# Nanobody mutations against a cyanobacterial WGR domain

The target is a WGR domain-containing protein from Cyanophyceae.

Target sequence: MPTYEMELWQTHRWQKETRYYICRLEQDLFGQWLISSEWGGLRVGRRRLREELYDTYDLALARLEQVNRKRIRRKYERALW

Starting nanobody, numbered sequentially like the target: QVQLQQSGGGLVQAGGSLRLSCAASGRTSSISSMGWFRQAPGKEREFVGGIYWSTGSITYADSVRGRFTISRDDAKATVYLQMNSLKPEDTAVYYCATGLRRESPYDDGPQDIWGQGTQVTVSS

Modelled complex:
């Protein structure tokens, strides 16, 4: 098992009407920091995926914060699911 | 579900070569990466090398660069580790692992699947 710093991992789920957006701060199998994003419609099985690798935790964290601020600006609310 | 079948390994003299194989079966379309790790007695498991599936990008640990080569067969969802110029320090249990993309927005946590390992012993 790779050495994961799981206490630093975060998952943020967002919803607006019938749309959802999820972004995750994680590590990949090789220990690289990863921002994993997913979005689509809650009722229709259409999903979009994006993965972004970062050399450091701090760079990945900064990106995560940008993504979350954008959801707030676009009037998404935190999902309870 | 994804399952991993490891093969290869064994005993070899220093300077020799071995080839390890790791074949994935099941929902292999979810594979994002595959790689090799090893653990010597009394040591922590360490990264050996791996491949990102979509780009084909390969990376190696410094200790094996130039001696080990990773290759793959996309059609069989199989990764290989060719180990040349083996040293006693390469003695370890070798593990294949694969990183998987999530299939559901409700999934959390690591999505990795690991093989059971195979022993490689390099005698002097």
């Amino acid at each position: 098992m790779p050495t994961y710093e799981m206490e630093l991992w975060q998952t943020h789920r967002w919803q607006k009407e019938t749309r959802y957006y999820i972004c995750r701060l994680e590590q990949d199998l090789f220990g690289q920091w990863l921002i994993s994003s997913e979005w689509g419609g809650l009722r229709v099985g259409r999903r979009r995926l994006r993965e972004e690798l970062y050399d450091t935790y701090d760079l990945a964290l900064a990106r995560l914060e940008q993504v979350n601020r954008k959801r707030i600006r676009r009037k998404y609310e935190r999902a309870l699911w | 579900q994804v399952q991993l079948q490891q093969s290869g390994g064994g005993l070899v003299q220093a300077g020799g070569s071995l080839r390890l194989s790791c074949a994935a079966s099941g929902r292999t379309s979810s594979i994002s990466s595959m790689g090799w790790f090893r653990q010597a007695p009394g040591k922590e498991r360490e990264f050996v090398g791996g491949i990102y599936w979509s780009t084909g990008s390969i990376t190696y640990a410094d200790s094996v660069r130039g001696r080990f080569t990773i290759s793959r067969d996309d059609a069989k969802a199989t990764v290989y580790l060719q180990m040349n110029s083996l040293k006693p320090e390469d003695t370890a249990v070798y593990y294949c692992a694969t990183g998987l993309r999530r299939e559901s927005p409700y999934d959390d946590g690591p999505q990795d699947i690991w093989g059971q390992g195979t022993q490689v012993t390099v005698s002097s």

All structures and outcomes here are predictions from a structural model, and none has been measured.

## 1. What do S33->Y and A97->I do?

The binder's S33, in CDR1, rests against target F30, and A97, in CDR3, against target L29. With both enlarged, computed binding goes down sharply. Y33 and I97 both meet L29, while binder P110 loses target Y4, M6 and W9. The extra bulk may displace CDR3, and the starting design remains the reference.

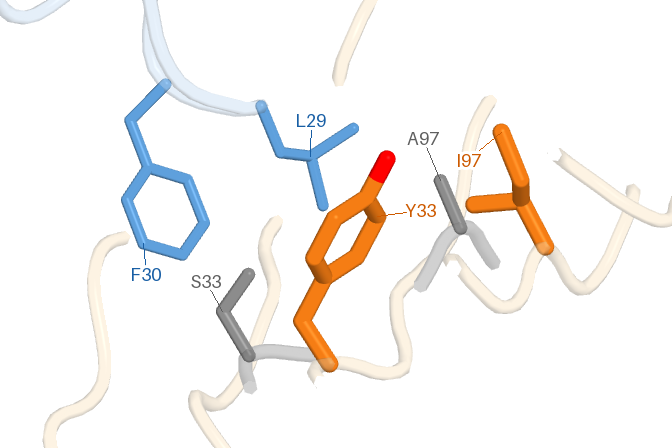
S33->Y and A97->I near target L29 and F30, with old side chains gray, new ones orange and target residues blue. Throughout, dashed lines are the polar contacts of just the one model drawn; some don't hold up in repeat predictions, and the text doesn't count them.

## 2. How do G35->L and R102->G fare?

Binder G35, in CDR1, grazes target L29 and F30. R102, in CDR3, forms a salt bridge with target E26, lies against the like-charged R24 and makes a backbone hydrogen bond with R47. Predicted binding is greatly reduced, and the model cannot place the variant reliably. Crowding at 35 or loss of the salt bridge could be responsible.

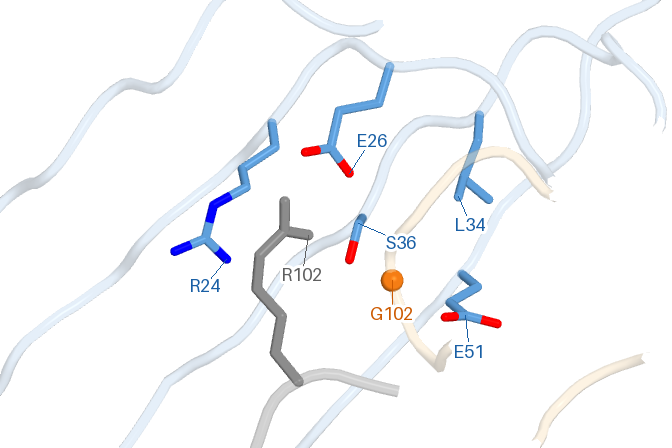
R102->G, laid onto the reference pose, near target R24, E26 and E51.

## 3. What follows from G50->S and E103->Y?

The binder's G50, in CDR2, just reaches target F30, and E103, in CDR3, has a backbone hydrogen bond with target R47. Computed binding goes down. S50 settles against F30, and Y103 lies against target R24 and E26, hydrogen-bonding to the latter. However, the R47 bond and binder D108's salt bridge with R24 disappear, so the new contacts may cost more than they return.

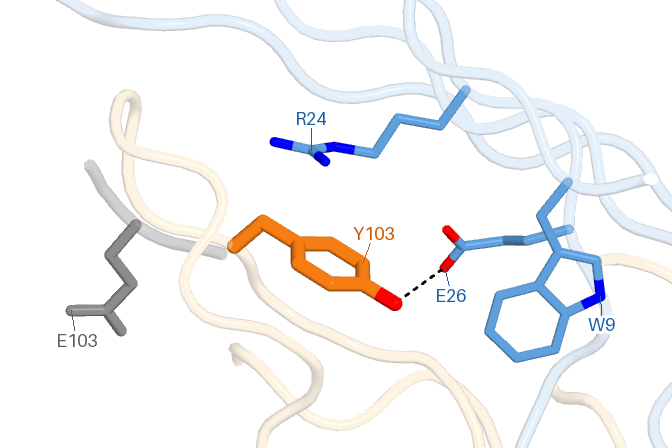
E103->Y near target W9, R24 and E26, with the old binder laid onto the new pose.

## 4. What happens with G99->R and R101->W?

Both sit in CDR3, where G99 brushes target L29 and R101 brushes target E51. Predicted binding is improved, and this variant becomes the reference. R99 hydrogen-bonds to the target backbone at Q27 and lies along D28 and L29, while W101 covers target L49 and E51. Filling these lightly used surfaces probably outweighs the loss of binder D108's salt bridge with R24 and some P110 contacts, though either mutation could supply the gain.

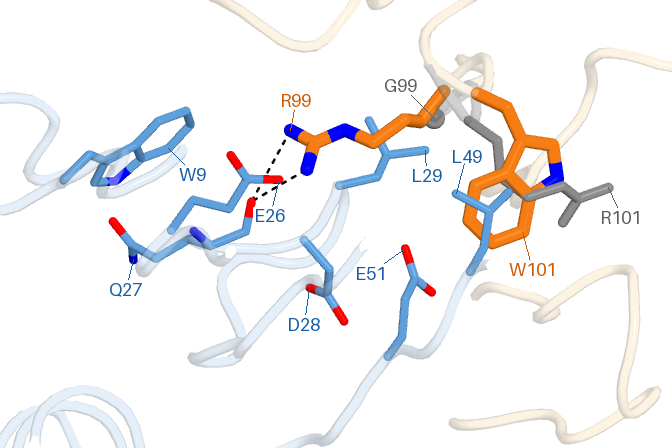
G99->R and R101->W near target Q27, D28, L29, L49 and E51.

## 5. What comes of S32->D and D107->I?

Binder S32, in CDR1, is at the edge of target E51, and D107, in CDR3, makes backbone hydrogen bonds with target R13 and R24. Computed binding goes up, so both mutations enter the reference. I107 keeps only the R24 bond, and D32 puts a negative charge beside the negative E51. These contacts do not explain the gain.

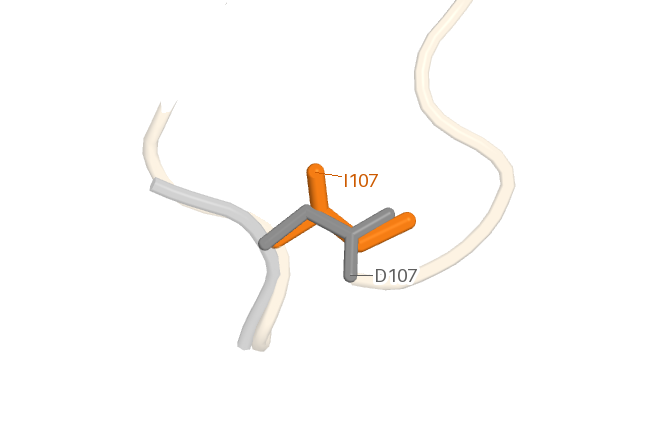
D107->I, with no target residue close enough to be drawn.

## 6. How does the binder respond to T98->D and R99->S?

In CDR3, T98 skims target L29, while R99 bonds to the backbone of target Q27 and rests on D28 and L29. Predicted binding is reduced by a wide margin, with no dependable placement of the binder. Serine is probably too short to replace arginine, and a charge near the hydrophobic L29 may add to the cost.

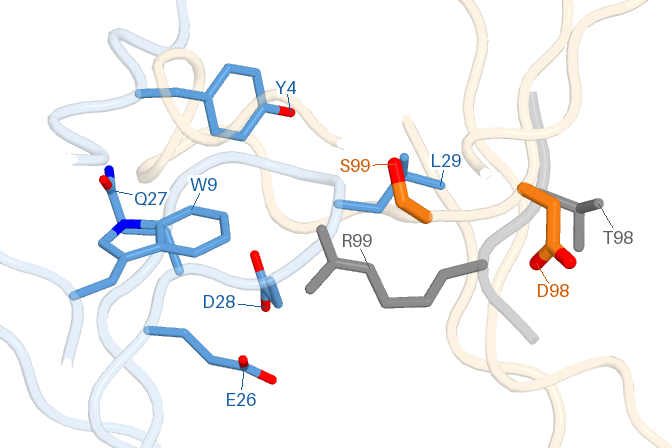
T98->D and R99->S, laid onto the reference pose, near target Q27, D28 and L29.

## 7. What about G50->V and Y52->H?

In CDR2, G50 has slight contact with target F30, and Y52 hydrogen-bonds to target D28 while lying against D28, F30 and L53. Computed binding goes down steeply, and the binding geometry becomes uncertain. Histidine may not span the surface that tyrosine covers, or valine may not fit where glycine did.

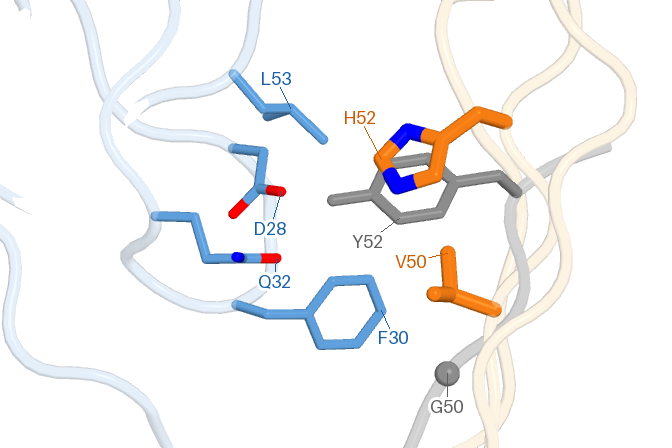
G50->V and Y52->H near target D28, F30, Q32 and L53.

## 8. What is the effect of R102->N and I107->W?

Binder R102 pairs with target E26 and contacts R24 and R47, and I107 has a backbone bond with R24. Predicted binding is much reduced, and no trustworthy arrangement emerges. Asparagine lacks arginine's reach and charge, while the large tryptophan could disturb the shape of CDR3.

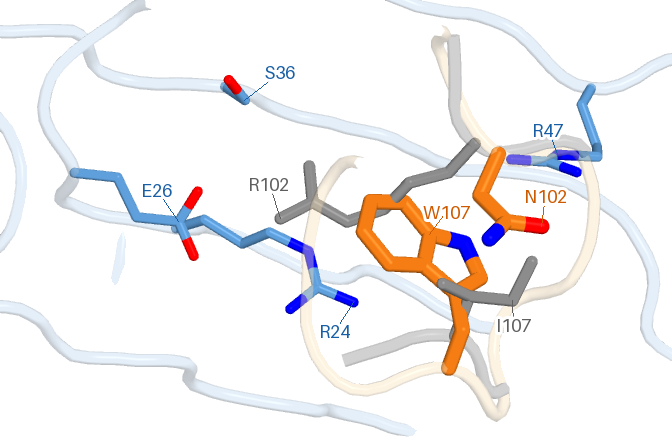
R102->N and I107->W near target R24, E26 and R47.

## 9. Where do R99->L and I107->Q lead?

The binder's R99 spans target Q27 to L29, and I107 bonds through the backbone with target R24. The result is a large drop in computed binding. Q107 keeps that bond and adds one with target R13, but L99 only grazes L29. As with serine at 99, losing the long, hydrogen-bonding side chain is a plausible cause.

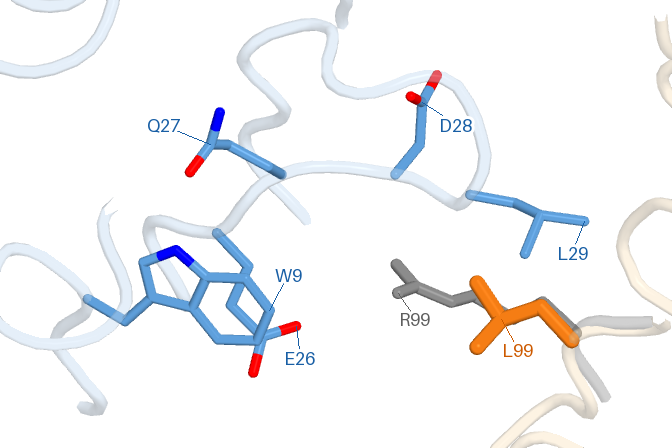
R99->L near target Q27, D28 and L29.

## 10. What changes with T98->I and R102->W?

Binder T98 lightly touches target L29, and R102 engages target R24, E26 and R47. Predicted binding is strongly reduced. I98 gains no firmer hold, and W102 lies against R24 without the E26 salt bridge or the R47 bond. Binder E103 also loses its bond with R47, suggesting that a large ring cannot stand in for arginine.

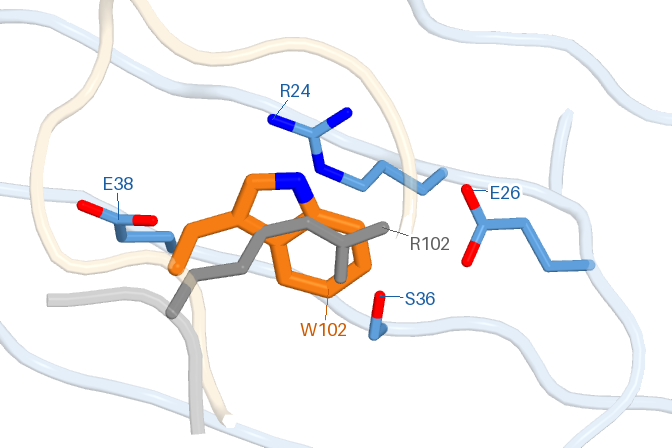
R102->W near target R24, E26, S36 and E38.

## 11. How do G35->P and Y52->L turn out?

Binder G35 borders target L29 and F30, and Y52 sits on target D28, F30 and L53. Computed binding goes far down, leaving the binder's position unresolved. Leucine cannot make tyrosine's hydrogen bond to D28, and proline may distort the strand at 35.

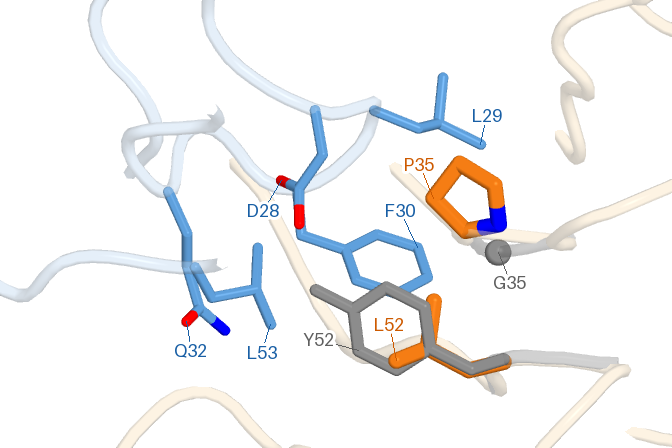
G35->P and Y52->L, laid onto the reference pose, near target D28, L29, F30 and L53.

## 12. What results from R102->N and S104->E?

In CDR3, R102 forms the salt bridge with target E26, and S104 brushes target E38 and R47. Predicted binding is heavily reduced, and the model finds no convincing complex. The pair removes a positive charge and adds a negative one near the acidic E26 and E38, which is probably unfavorable.

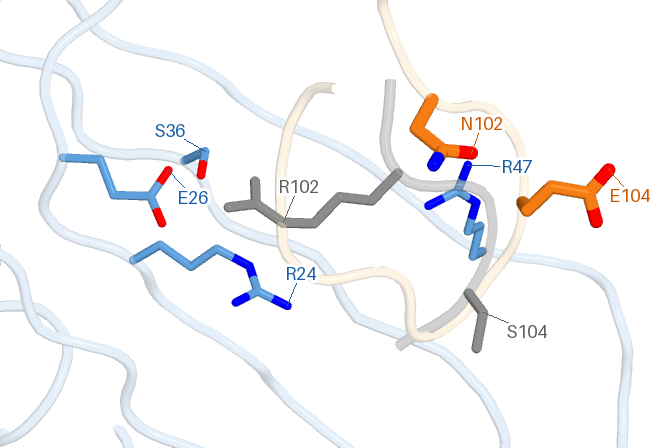
R102->N and S104->E near target R24, E26 and R47.

## 13. What do S104->N and Y106->Q bring?

Binder S104 is marginally in touch with target E38 and R47, while Y106 leans on target W81. Computed binding goes down. N104 has no lasting contact, and Q106 stays against W81 and adds a backbone bond with target R13. The neighboring binder P105 loses target Y20 and W81, so the loop may sit less well on this aromatic patch.

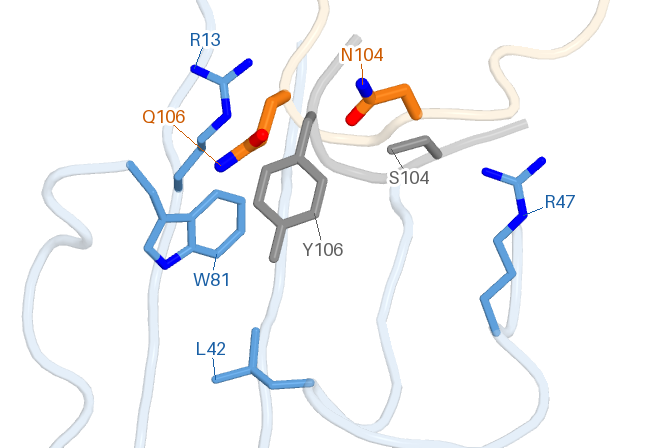
S104->N and Y106->Q near target R13, L42, R47 and W81.

## 14. How do D32->R and L100->P play out?

Binder D32 sits near the like-charged target E51, and L100, in CDR3, has no consistent target contact. Predicted binding is improved, making this variant the reference. R32 forms a salt bridge with E51 and a hydrogen bond with target S36, and binder W101 now also reaches target R50. Turning repulsion into attraction is a likely reason, although P100, still without steady contact, might help by stiffening the loop.

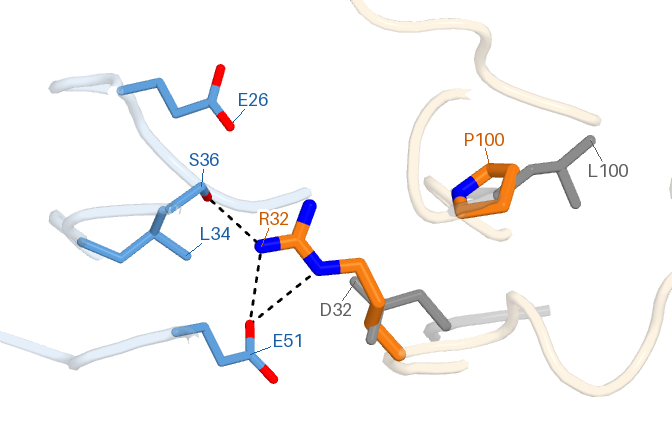
D32->R and L100->P near target E26, L34, S36 and E51.

## 15. What happens with R32->Q and R102->Y?

Binder R32 bonds with target S36 and E51, and R102 with target E26 and R47. Computed binding goes down markedly. Q32 hydrogen-bonds to E51, and Y102 hydrogen-bonds to E26 while keeping the R24 and R47 contacts. Neither can form a salt bridge, which suggests that neutral hydrogen bonds are a poor substitute at one or both sites.

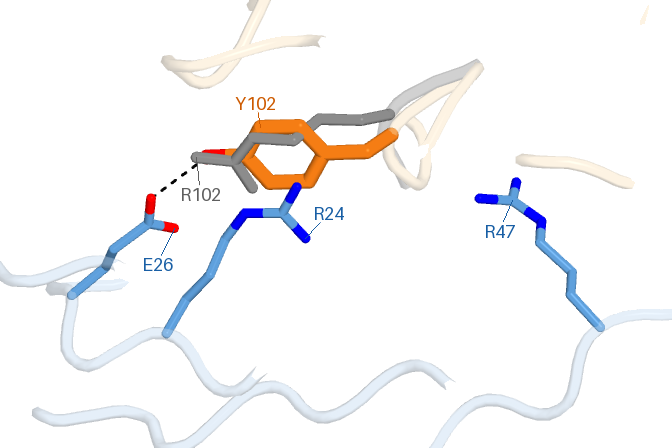
R102->Y near target R24, E26 and R47.

## 16. What is the effect of S33->A and P105->I?

Binder S33 touches target F30, and P105, in CDR3, nestles against target Y20 and W81 with a backbone bond to R13. Predicted binding is reduced. Both replacements keep those contacts and I105 adds target I22, but binder R32 loses its bond with target S36. That loss, or a looser loop without proline, may account for the result.

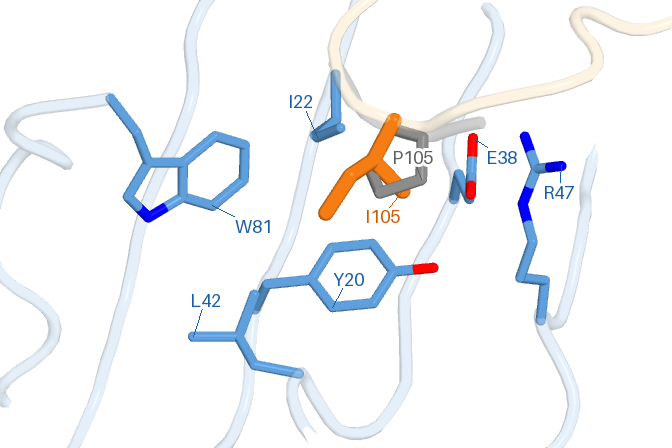
P105->I near target Y20, I22, R47 and W81.

## What do the predictions favor against this target?

The best design is variant 14, which carries S32->R, G99->R, L100->P, R101->W and D107->I. Its predicted binding is greatly improved over the start, and its interface is modelled with confidence.

Final sequence: QVQLQQSGGGLVQAGGSLRLSCAASGRTSSIRSMGWFRQAPGKEREFVGGIYWSTGSITYADSVRGRFTISRDDAKATVYLQMNSLKPEDTAVYYCATRPWRESPYIDGPQDIWGQGTQVTVSS

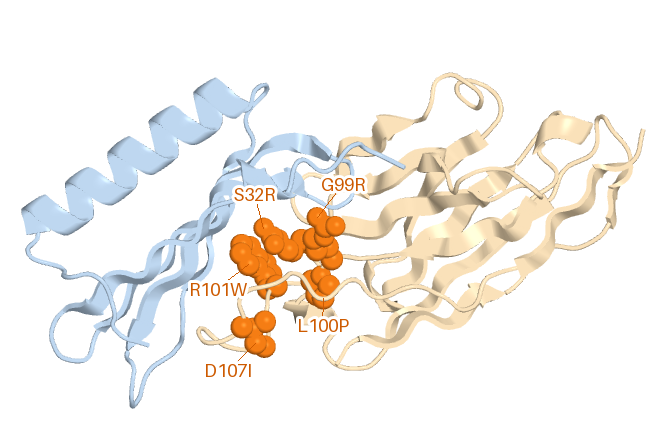
The whole final complex, with the target pale blue, the binder pale orange and side chains that differ from the start as orange spheres.

Because mutations came in pairs, each position's role is an inference. The predictions favor long, positive side chains facing the target's glutamates: binder R102 at E26 and R32 at E51. They also favor arginine at 99, reaching the target backbone at Q27 and D28, and tryptophan at 101, covering target L49 to E51.

Around target D28 to F30, the favored binder keeps Y52 for its ring and hydrogen bond, with small residues at 33, 35, 50 and 97. Binder P105 and Y106 suit the aromatic patch of target Y20 and W81, and the acidic D108 pairs with target R13. Framework residues F37, R45, F47 and W114 together meet target M1, P2, L29 and F30.

The changes to avoid, by these predictions, are replacing binder R102, R99 or Y52 and adding bulk at the small positions beside target L29 and F30. Every variant that does so has lower computed binding, even when it makes new contacts.